# Mutating a nanobody against a DUF4265 domain-containing protein

Target, a DUF4265 domain-containing protein: MATANGQQTSGTSRTTFEVAFDLSPEAPDWPPVAVERLWGERTAVDSELRLLNVPFFARGVAYGDLVHVRPDHDRRELVFERLNGESGHSTVRITLLDGRARRDVQDRLRAAGCSWETAAQFAALLAVDVPADGDYRALRDWLTARSGEGAIEFQESAISARHLEQVPNFPA

Starting binder, a nanobody (VHH): DVQLQASGGGSVQAGGSLRLSCVASQNIDDFIALGWYRQVPGSQRERVALIYYGMTRYAGSVEGRFTISRDNAKNSIYLQMNNLKPEDSAVYYCRASDDYVYWGQGTQVTVSS

In silico complex, binder last:
Amino acid sequence: MATANGQQTSGTSRTTFEVAFDLSPEAPDWPPVAVERLWGERTAVDSELRLLNVPFFARGVAYGDLVHVRPDHDRRELVFERLNGESGHSTVRITLLDGRARRDVQDRLRAAGCSWETAAQFAALLAVDVPADGDYRALRDWLTARSGEGAIEFQESAISARHLEQVPNFPA
Amino acid sequence: DVQLQASGGGSVQAGGSLRLSCVASQNIDDFIALGWYRQVPGSQRERVALIYYGMTRYAGSVEGRFTISRDNAKNSIYLQMNNLKPEDSAVYYCRASDDYVYWGQGTQVTVSS
């Protein structure tokens, strides 16, 4: 029993969980949901998860970030409370204002080592993960030029300190 | 075929206000982005204000003075322009986009000193 229980418990120990991020309105009716759920994996620190996907709406967090979570018994879920540590990844959210720009944007993101997610209900919105070792300055300059042409808009949802160091002359 | 009809332009003294309207021929919920652009003769069109997925963006020269809004029931978008300056004088065009970009015909705004 203890032997079988120990082996069964060890073989069924859960290491990944959903984390609920309560979203603040950025505008009337946006974001269109009140909560975004991301996957996280347990670390050696109690009540801490490492994020496993790129946030679509949650701001201030990026892939691989360490987050402190609280169990909410009424909601029966884990809820984000605060950032514990940056992974060095950044999150950028891109909106395609001209659908003809999609291929060029995706090719540029791929060349920069980024990955991205879309959702069917927001097909023109790309949630972009910028890897810690990426050339953020070059990507940001490229995105800024495409925004000036009217092809896209973008938001810097979470920019790591590592990437901020690459852009010493932040636009005012 | 998408049609955008802009109106509400006119002449006003500096410091005054105007409200532009743009009526779409289809439900404006169908578009990804809605906006206002302006053009002075001899120059390229410049972006003034956008709504995209419920977020707003303004040109730096108009931020704090102009407000874009929408009324889905009337298929309309608006630009409230306060504290107008002579450099705001231009033809204003509404724009809507999905996979394609659509333009209204424009409405003249003239701000005198």

The site on the target centered on strand residues T95, L125, E153 and Q155, with loops contributing W30, L97, F122 and A124, and a helix contributing S147. The nanobody met it through all three CDR loops and its framework residue R47. Residues are numbered sequentially along each chain, not by an antibody scheme.

All structures and changes in binding described here were predicted, not measured. Each variant was made from, and compared with, the best design up to that point, called the incumbent. Mutated positions always belong to the binder.

## L to N at position 50 and R to F at position 95

L50 in CDR2 lay against target E153, while R95 in CDR3 only grazed target L97 and G150. The variant's predicted binding fell far short of the incumbent's. No reliable complex emerged, so neither the lost hydrophobic surface at 50 nor the lost charge at 95 could be singled out.

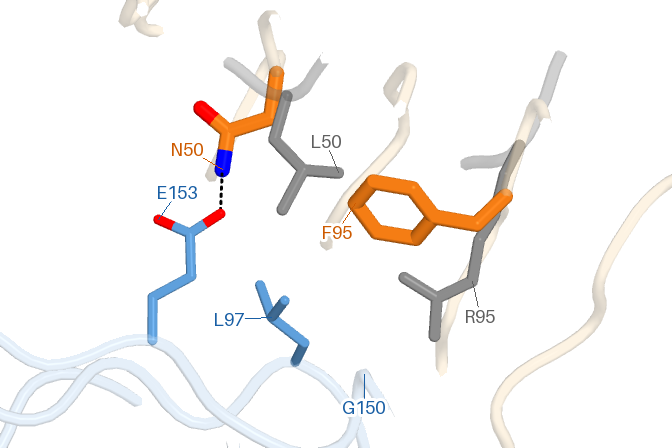
L to N at position 50 and R to F at position 95 near target L97, G150 and E153, with old side chains gray, new ones orange and target residues blue. Here and below, any dashes link polar atoms that lie close in one sampled model; the text follows the consensus of the predictions, so the two can differ.

## Y to G at position 53

Y53 in CDR2 contacted target W30, T95, F122, A124 and L125, and hydrogen-bonded to the A124 backbone. For glycine here, the model expected binding to fall steeply. It could not place the variant with confidence, suggesting that this design relied on the ring to fill a largely hydrophobic patch.

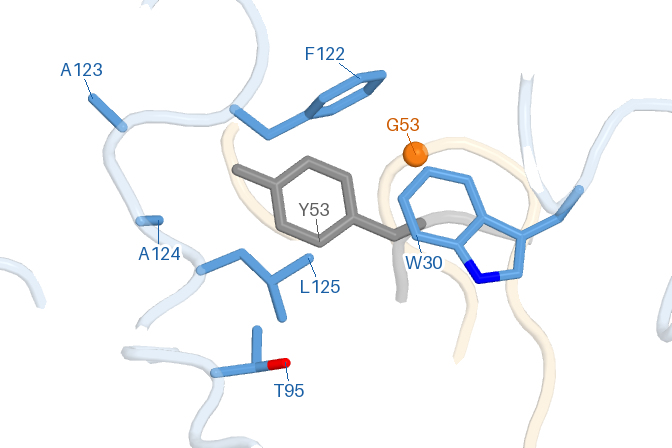
Y to G at position 53, with target W30, T95, F122, A124 and L125.

## A to G at position 33

A33 in CDR1 made only marginal contact with target L97. Incorporating glycine was predicted to boost affinity, and the variant became the incumbent. G33 was equally peripheral, but binder L50 now reached target L97, and binder D99 formed a backbone hydrogen bond with target G99. Removing the methyl group may have let the neighboring loops settle closer.

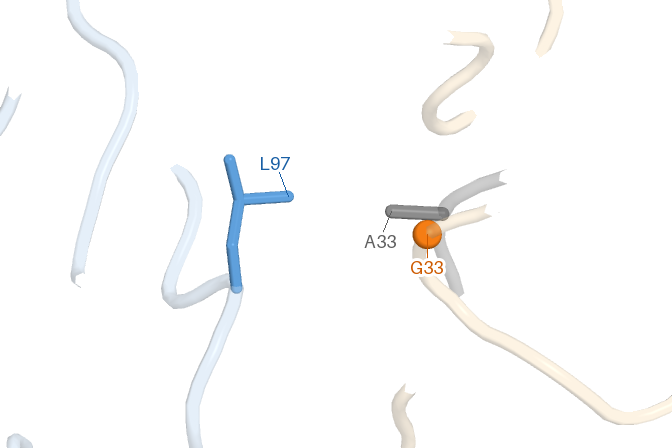
A to G at position 33, beside target L97.

## D to E at position 99

D99 in CDR3 shared a backbone hydrogen bond with target G99. Of the two, the incumbent and the glutamate variant, neither was clearly the better predicted binder, so the incumbent stayed. E99 kept the charge and the bond, which as a main-chain interaction was probably indifferent to one extra methylene group.

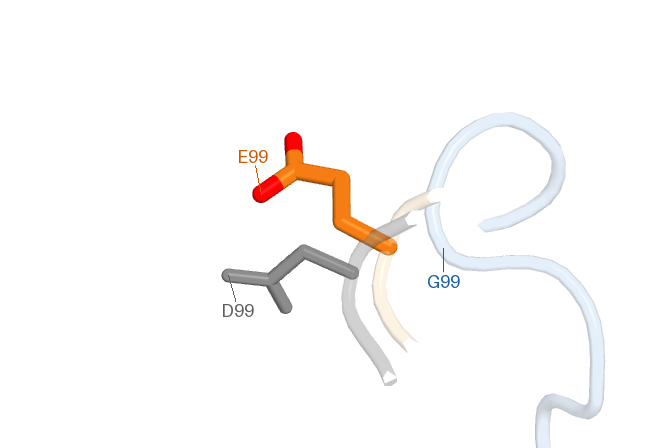
D to E at position 99, beside target G99.

## Y to G at position 53, with G33 present

Y53 still occupied the target patch between W30 and L125. With glycine in its place, the model indicated, the binder might well bind far less avidly. No dependable pose was found; the contacts gained with G33 apparently could not replace the ring.

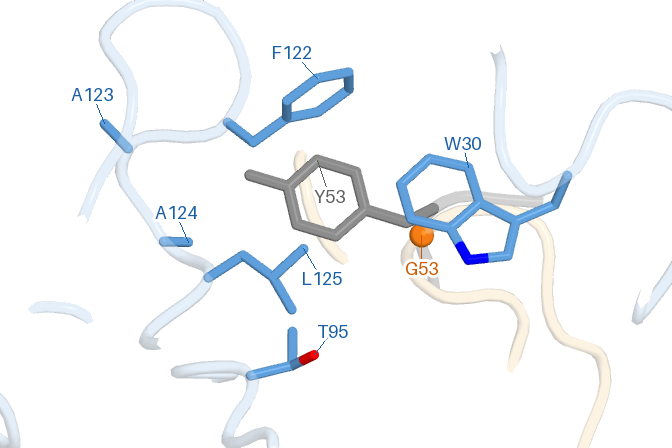
Y to G at position 53, overlaid on the earlier pose, with target W30, F122 and L125.

## Y to S at position 53

Serine offered a hydroxyl without the ring that spanned target W30, T95, F122, A124 and L125. Following this mutation, the binder was expected to bind much less tightly. Its placement was uncertain, and serine was probably too short to fill the patch or reach the target's A124 backbone.

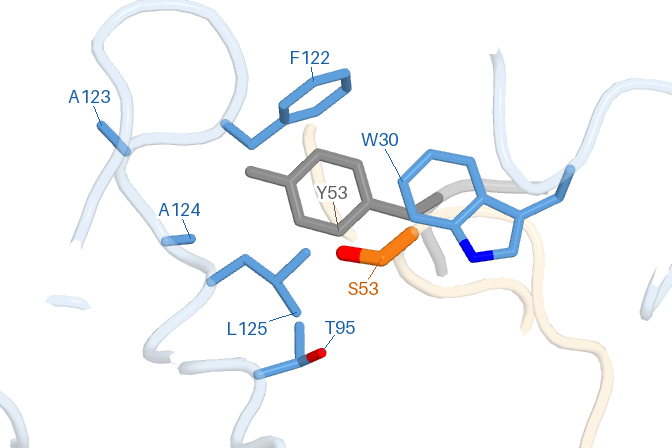
Y to S at position 53, overlaid on the earlier pose, with target W30, A124 and L125.

## D to H at position 30 and I to V at position 32

In CDR1, D30 had no persistent target contact and I32 rested against target A124. The variant outperformed the incumbent in predicted binding and replaced it. H30 also made no lasting contact, V32 still met A124, and binder Y52 lost its contact with target L97. The contacts did not explain the gain, and neither mutation was tested alone.

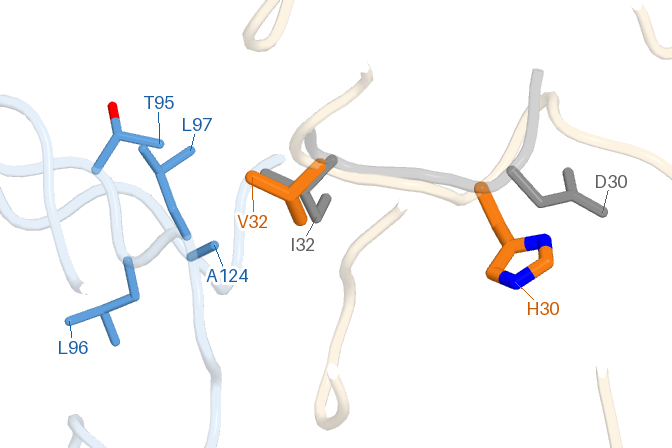
D to H at position 30 and I to V at position 32, with target T95, L97 and A124.

## R to Y at position 95 and V to R at position 101

R95 now hydrogen-bonded to the backbones of target L97 and G150, and V101 touched target D98. For this pair, the model expected binding to drop sharply.

Y95 kept only the G150 bond. R101 added a salt bridge to target D98 and a hydrogen bond to the target's E149 backbone, but sat near the like charge of target R100. New contacts also joined binder V32 to target L97 and binder Y100 to target R100. Repulsion, the lost bond or both may have outweighed these additions.

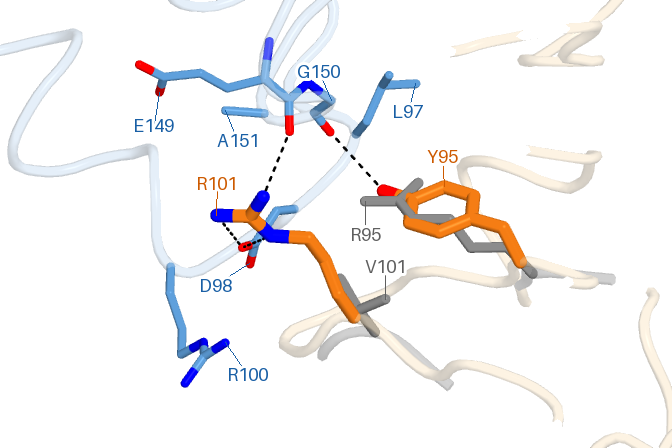
R to Y at position 95 and V to R at position 101, with target L97, D98, R100, E149 and G150.

## Y to G at position 53, with H30 and V32 present

Y53 had retained its five target neighbors and its bond to the A124 backbone. Incorporating glycine was predicted to reduce affinity greatly. The model settled on no clear pose, so the altered CDR1 seemed not to have eased the dependence on the ring.

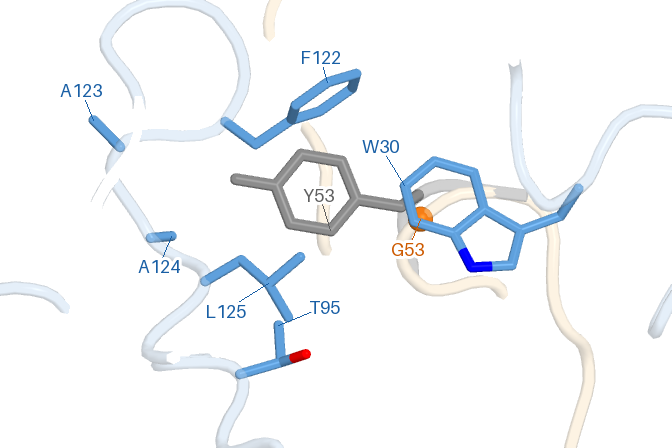
Y to G at position 53, overlaid on the earlier pose, with target T95, F122 and A124.

## V to I at position 32 and Y to N at position 53

V32 and Y53 both touched target A124, with Y53 also covering the surrounding patch. Of the two designs, the incumbent was by far the better predicted binder. The variant had no trustworthy pose. Because I32 had been tolerated earlier, the small, polar asparagine was the likelier cause, although it was not isolated.

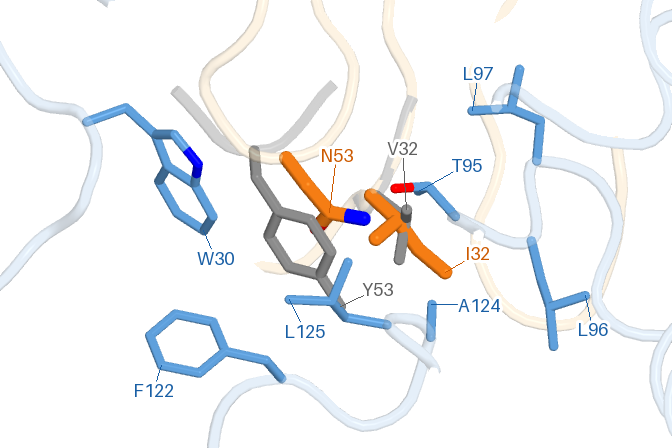
V to I at position 32 and Y to N at position 53, overlaid on the earlier pose, with target W30, A124 and L125.

## L to P at position 50 and G to L at position 54

L50 contacted target L97, and G54 lay at the edge of target A27 and W30. With both mutations, the modelled binder appeared likely to bind much less avidly.

P50 met target E153 instead of L97, and L54 pressed against target D29 and W30. Binder Y37 gained contact with target G150, while binder D98 lost a backbone bond to target G99. Proline may have distorted its strand, or leucine strained a turn suited to glycine.

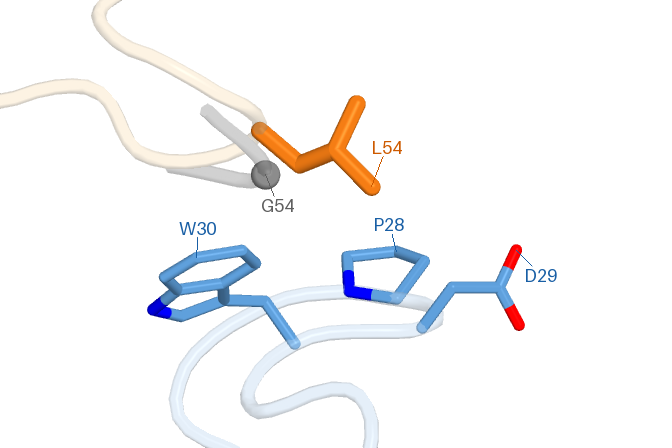
G to L at position 54, with target P28, D29 and W30.

## Y to F at position 52

Y52 in CDR2 lay against target T95 and E153. Following the change to phenylalanine, the binder was expected to bind more tightly, and it became the incumbent. F52 kept both contacts. The tyrosine hydroxyl had no evident partner on the target, so removing it may have spared the cost of burying a polar group.

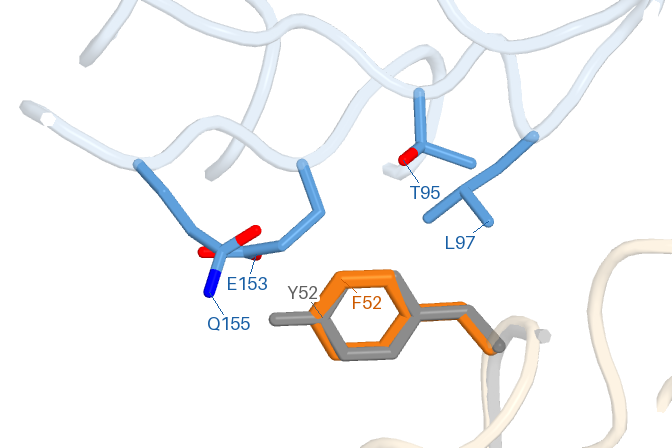
Y to F at position 52, with target T95, L97, E153 and Q155.

## F to Y at position 52 and Y to F at position 53

These mutations moved a hydroxyl from Y53, which bonded to the target's A124 backbone, to the ring beside target T95 and E153. The variant underperformed the incumbent in predicted binding.

Y52 kept its neighbors. F53 retained target W30, T95, F122 and L125 but lost A124, and binder D99 lost backbone bonds to target G99 and R100. Reversing the preceding gain could account for the decline, although the missing A124 bond may have contributed.

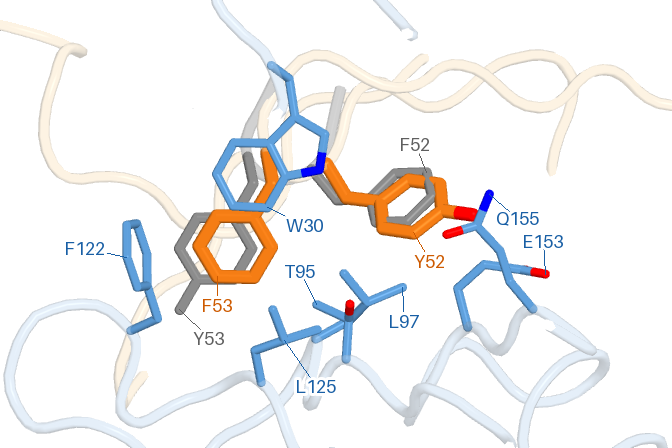
F to Y at position 52 and Y to F at position 53, with target W30, T95, F122, L125 and E153.

## R to K at position 57 and D to E at position 99

R57 in CDR2 formed a salt bridge with target E153, and D99 made backbone bonds to target G99 and R100. For this pair, the model expected binding to hold, and the incumbent was retained.

K57 preserved the bridge. E99 lay against target G99 and kept only that backbone bond, while binder R47 gained a hydrogen bond to target S147. Both charges were conserved, which probably limited the effect.

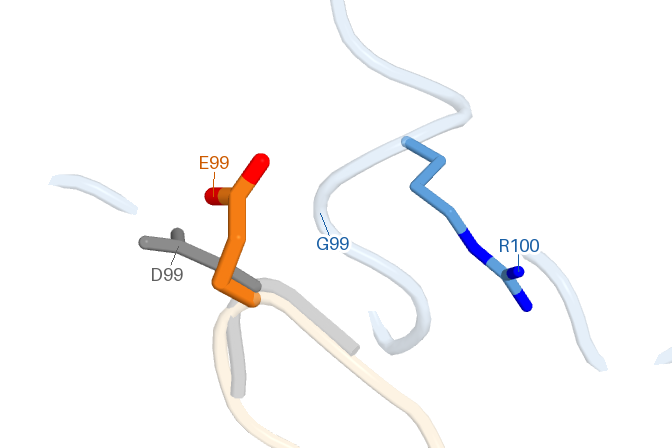
D to E at position 99, with target G99 and R100.

## Y to G at position 53 and R to K at position 57

Y53 still filled the target's hydrophobic patch, and R57 paired with target E153. Incorporating both mutations was predicted to raise affinity, and the variant took over as incumbent.

The pose shifted. The G53 backbone hydrogen-bonded to target W30 and Q155, and K57 added a bond to target S147 while keeping its salt bridge. Binder V32 reached target T95 and F122, and binder F52 reached target Q155. Binder M55 left target W30, binder R95 lost its bond to target G150, and binder D98 lost one to target G99.

Removing the ring apparently let the CDR2 backbone approach the target. The earlier G53 variants had lacked both F52 and K57, so either or both may have supported this arrangement.

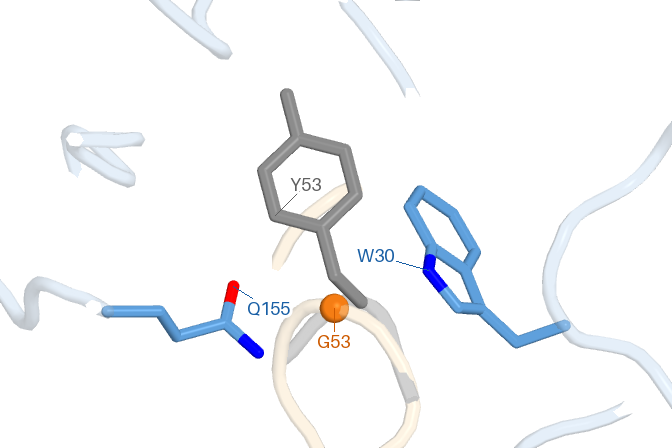
Y to G at position 53, with the previous binder overlaid on the new pose beside target W30 and Q155.

## G to L at position 53 and M to S at position 55

G53 bonded to target W30 and Q155 through its backbone, and M55 rested against Q155. Of the two designs, the better predicted binder was the variant, which became the incumbent.

L53 kept both bonds and added side-chain contacts with target W30, T95, L125 and Q155. S55 hydrogen-bonded to Q155, while binder V32 lost target F122. Leucine plausibly refilled the hydrophobic patch as serine supplied a polar partner for the glutamine, but their contributions were not separated.

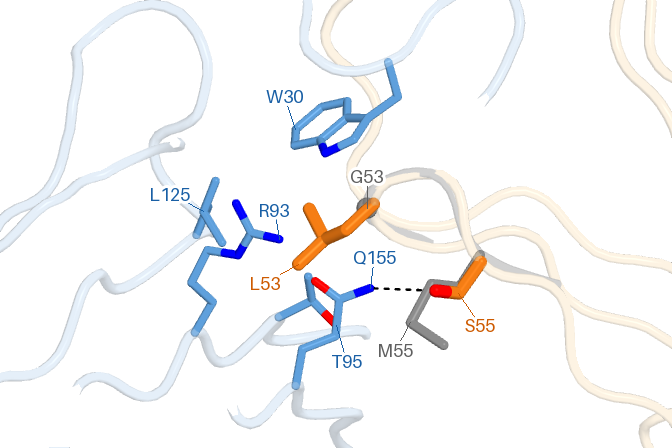
G to L at position 53 and M to S at position 55, with target W30, T95, L125 and Q155.

## D to I at position 29 and G to M at position 33

D29 in CDR1 brushed target Q121 and F122, and G33 brushed target L97. With these mutations, the predictions suggested, the binder might well bind far less avidly.

I29 touched target P32, and M33 extended to target L97 and E153, while binder L50 and S97 both lost contact with L97. Methionine may have crowded them out, consistent with the earlier preference for glycine over alanine, though I29 could also have contributed.

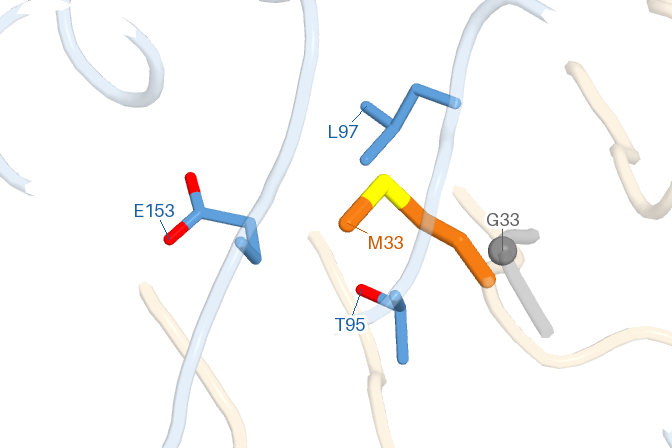
G to M at position 33, with target T95, L97 and E153.

## K to H at position 57 and D to F at position 99

K57 engaged target S147 and E153, and D99 now formed a salt bridge with target R102. Following these mutations, the binder was expected to bind far less tightly. No credible complex was obtained. Neither the mostly neutral histidine nor phenylalanine was likely to sustain a salt bridge, and either loss could have mattered.

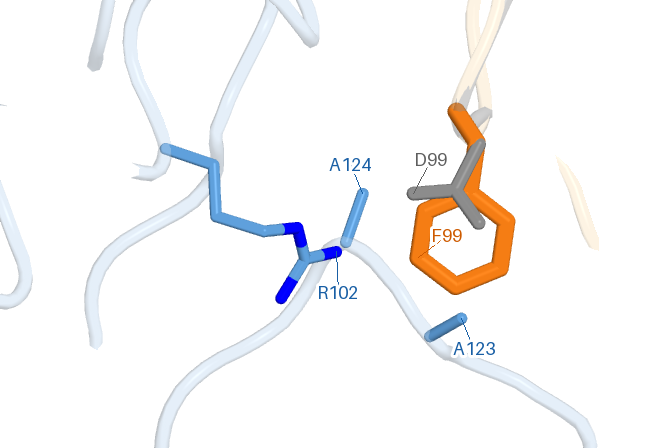
D to F at position 99, overlaid on the earlier pose, with target R102, A123 and A124.

## The final design

The best design overall was the variant that introduced L53 and S55: DVQLQASGGGSVQAGGSLRLSCVASQNIDHFVGLGWYRQVPGSQRERVALIFLGSTKYAGSVEGRFTISRDNAKNSIYLQMNNLKPEDSAVYYCRASDDYVYWGQGTQVTVSS

It differed from the start by H30, V32, G33, F52, L53, S55 and K57. Its predicted binding was far better, and its interface was modelled with confidence.

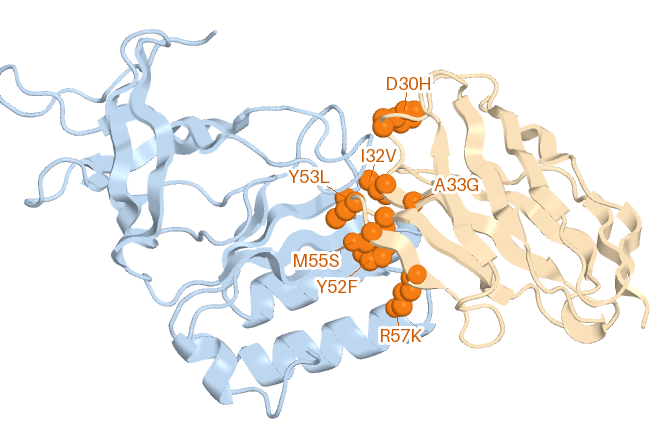
The final complex, with the target pale blue, the binder pale orange and side chains that differ from the start as orange spheres.

## What the target wants from a binder

The predictions favored hydrophobic cover for target W30, T95, L97, A124 and L125, supplied by binder V32, L50, L53 and S97, with F52 lying against target E153 and Q155. Position 53 depended on context. Tyrosine suited the original pose, whereas the shifted pose used backbone bonds to target W30 and Q155, and its best version carried leucine.

Around this core, the favored design placed positive R47 and K57 against target E153 and acidic D99 against target R102. S55 hydrogen-bonded to target Q155, and R95 to the target's L97 backbone.

The predictions argued against a hydroxyl on the ring at 52, side-chain bulk at 33, and small residues at 53 without support elsewhere in CDR2. On weaker evidence from paired mutations, they also disfavored replacing L50, G54 or R95, removing the charges at 57 and 99, and placing arginine at 101 near target R100.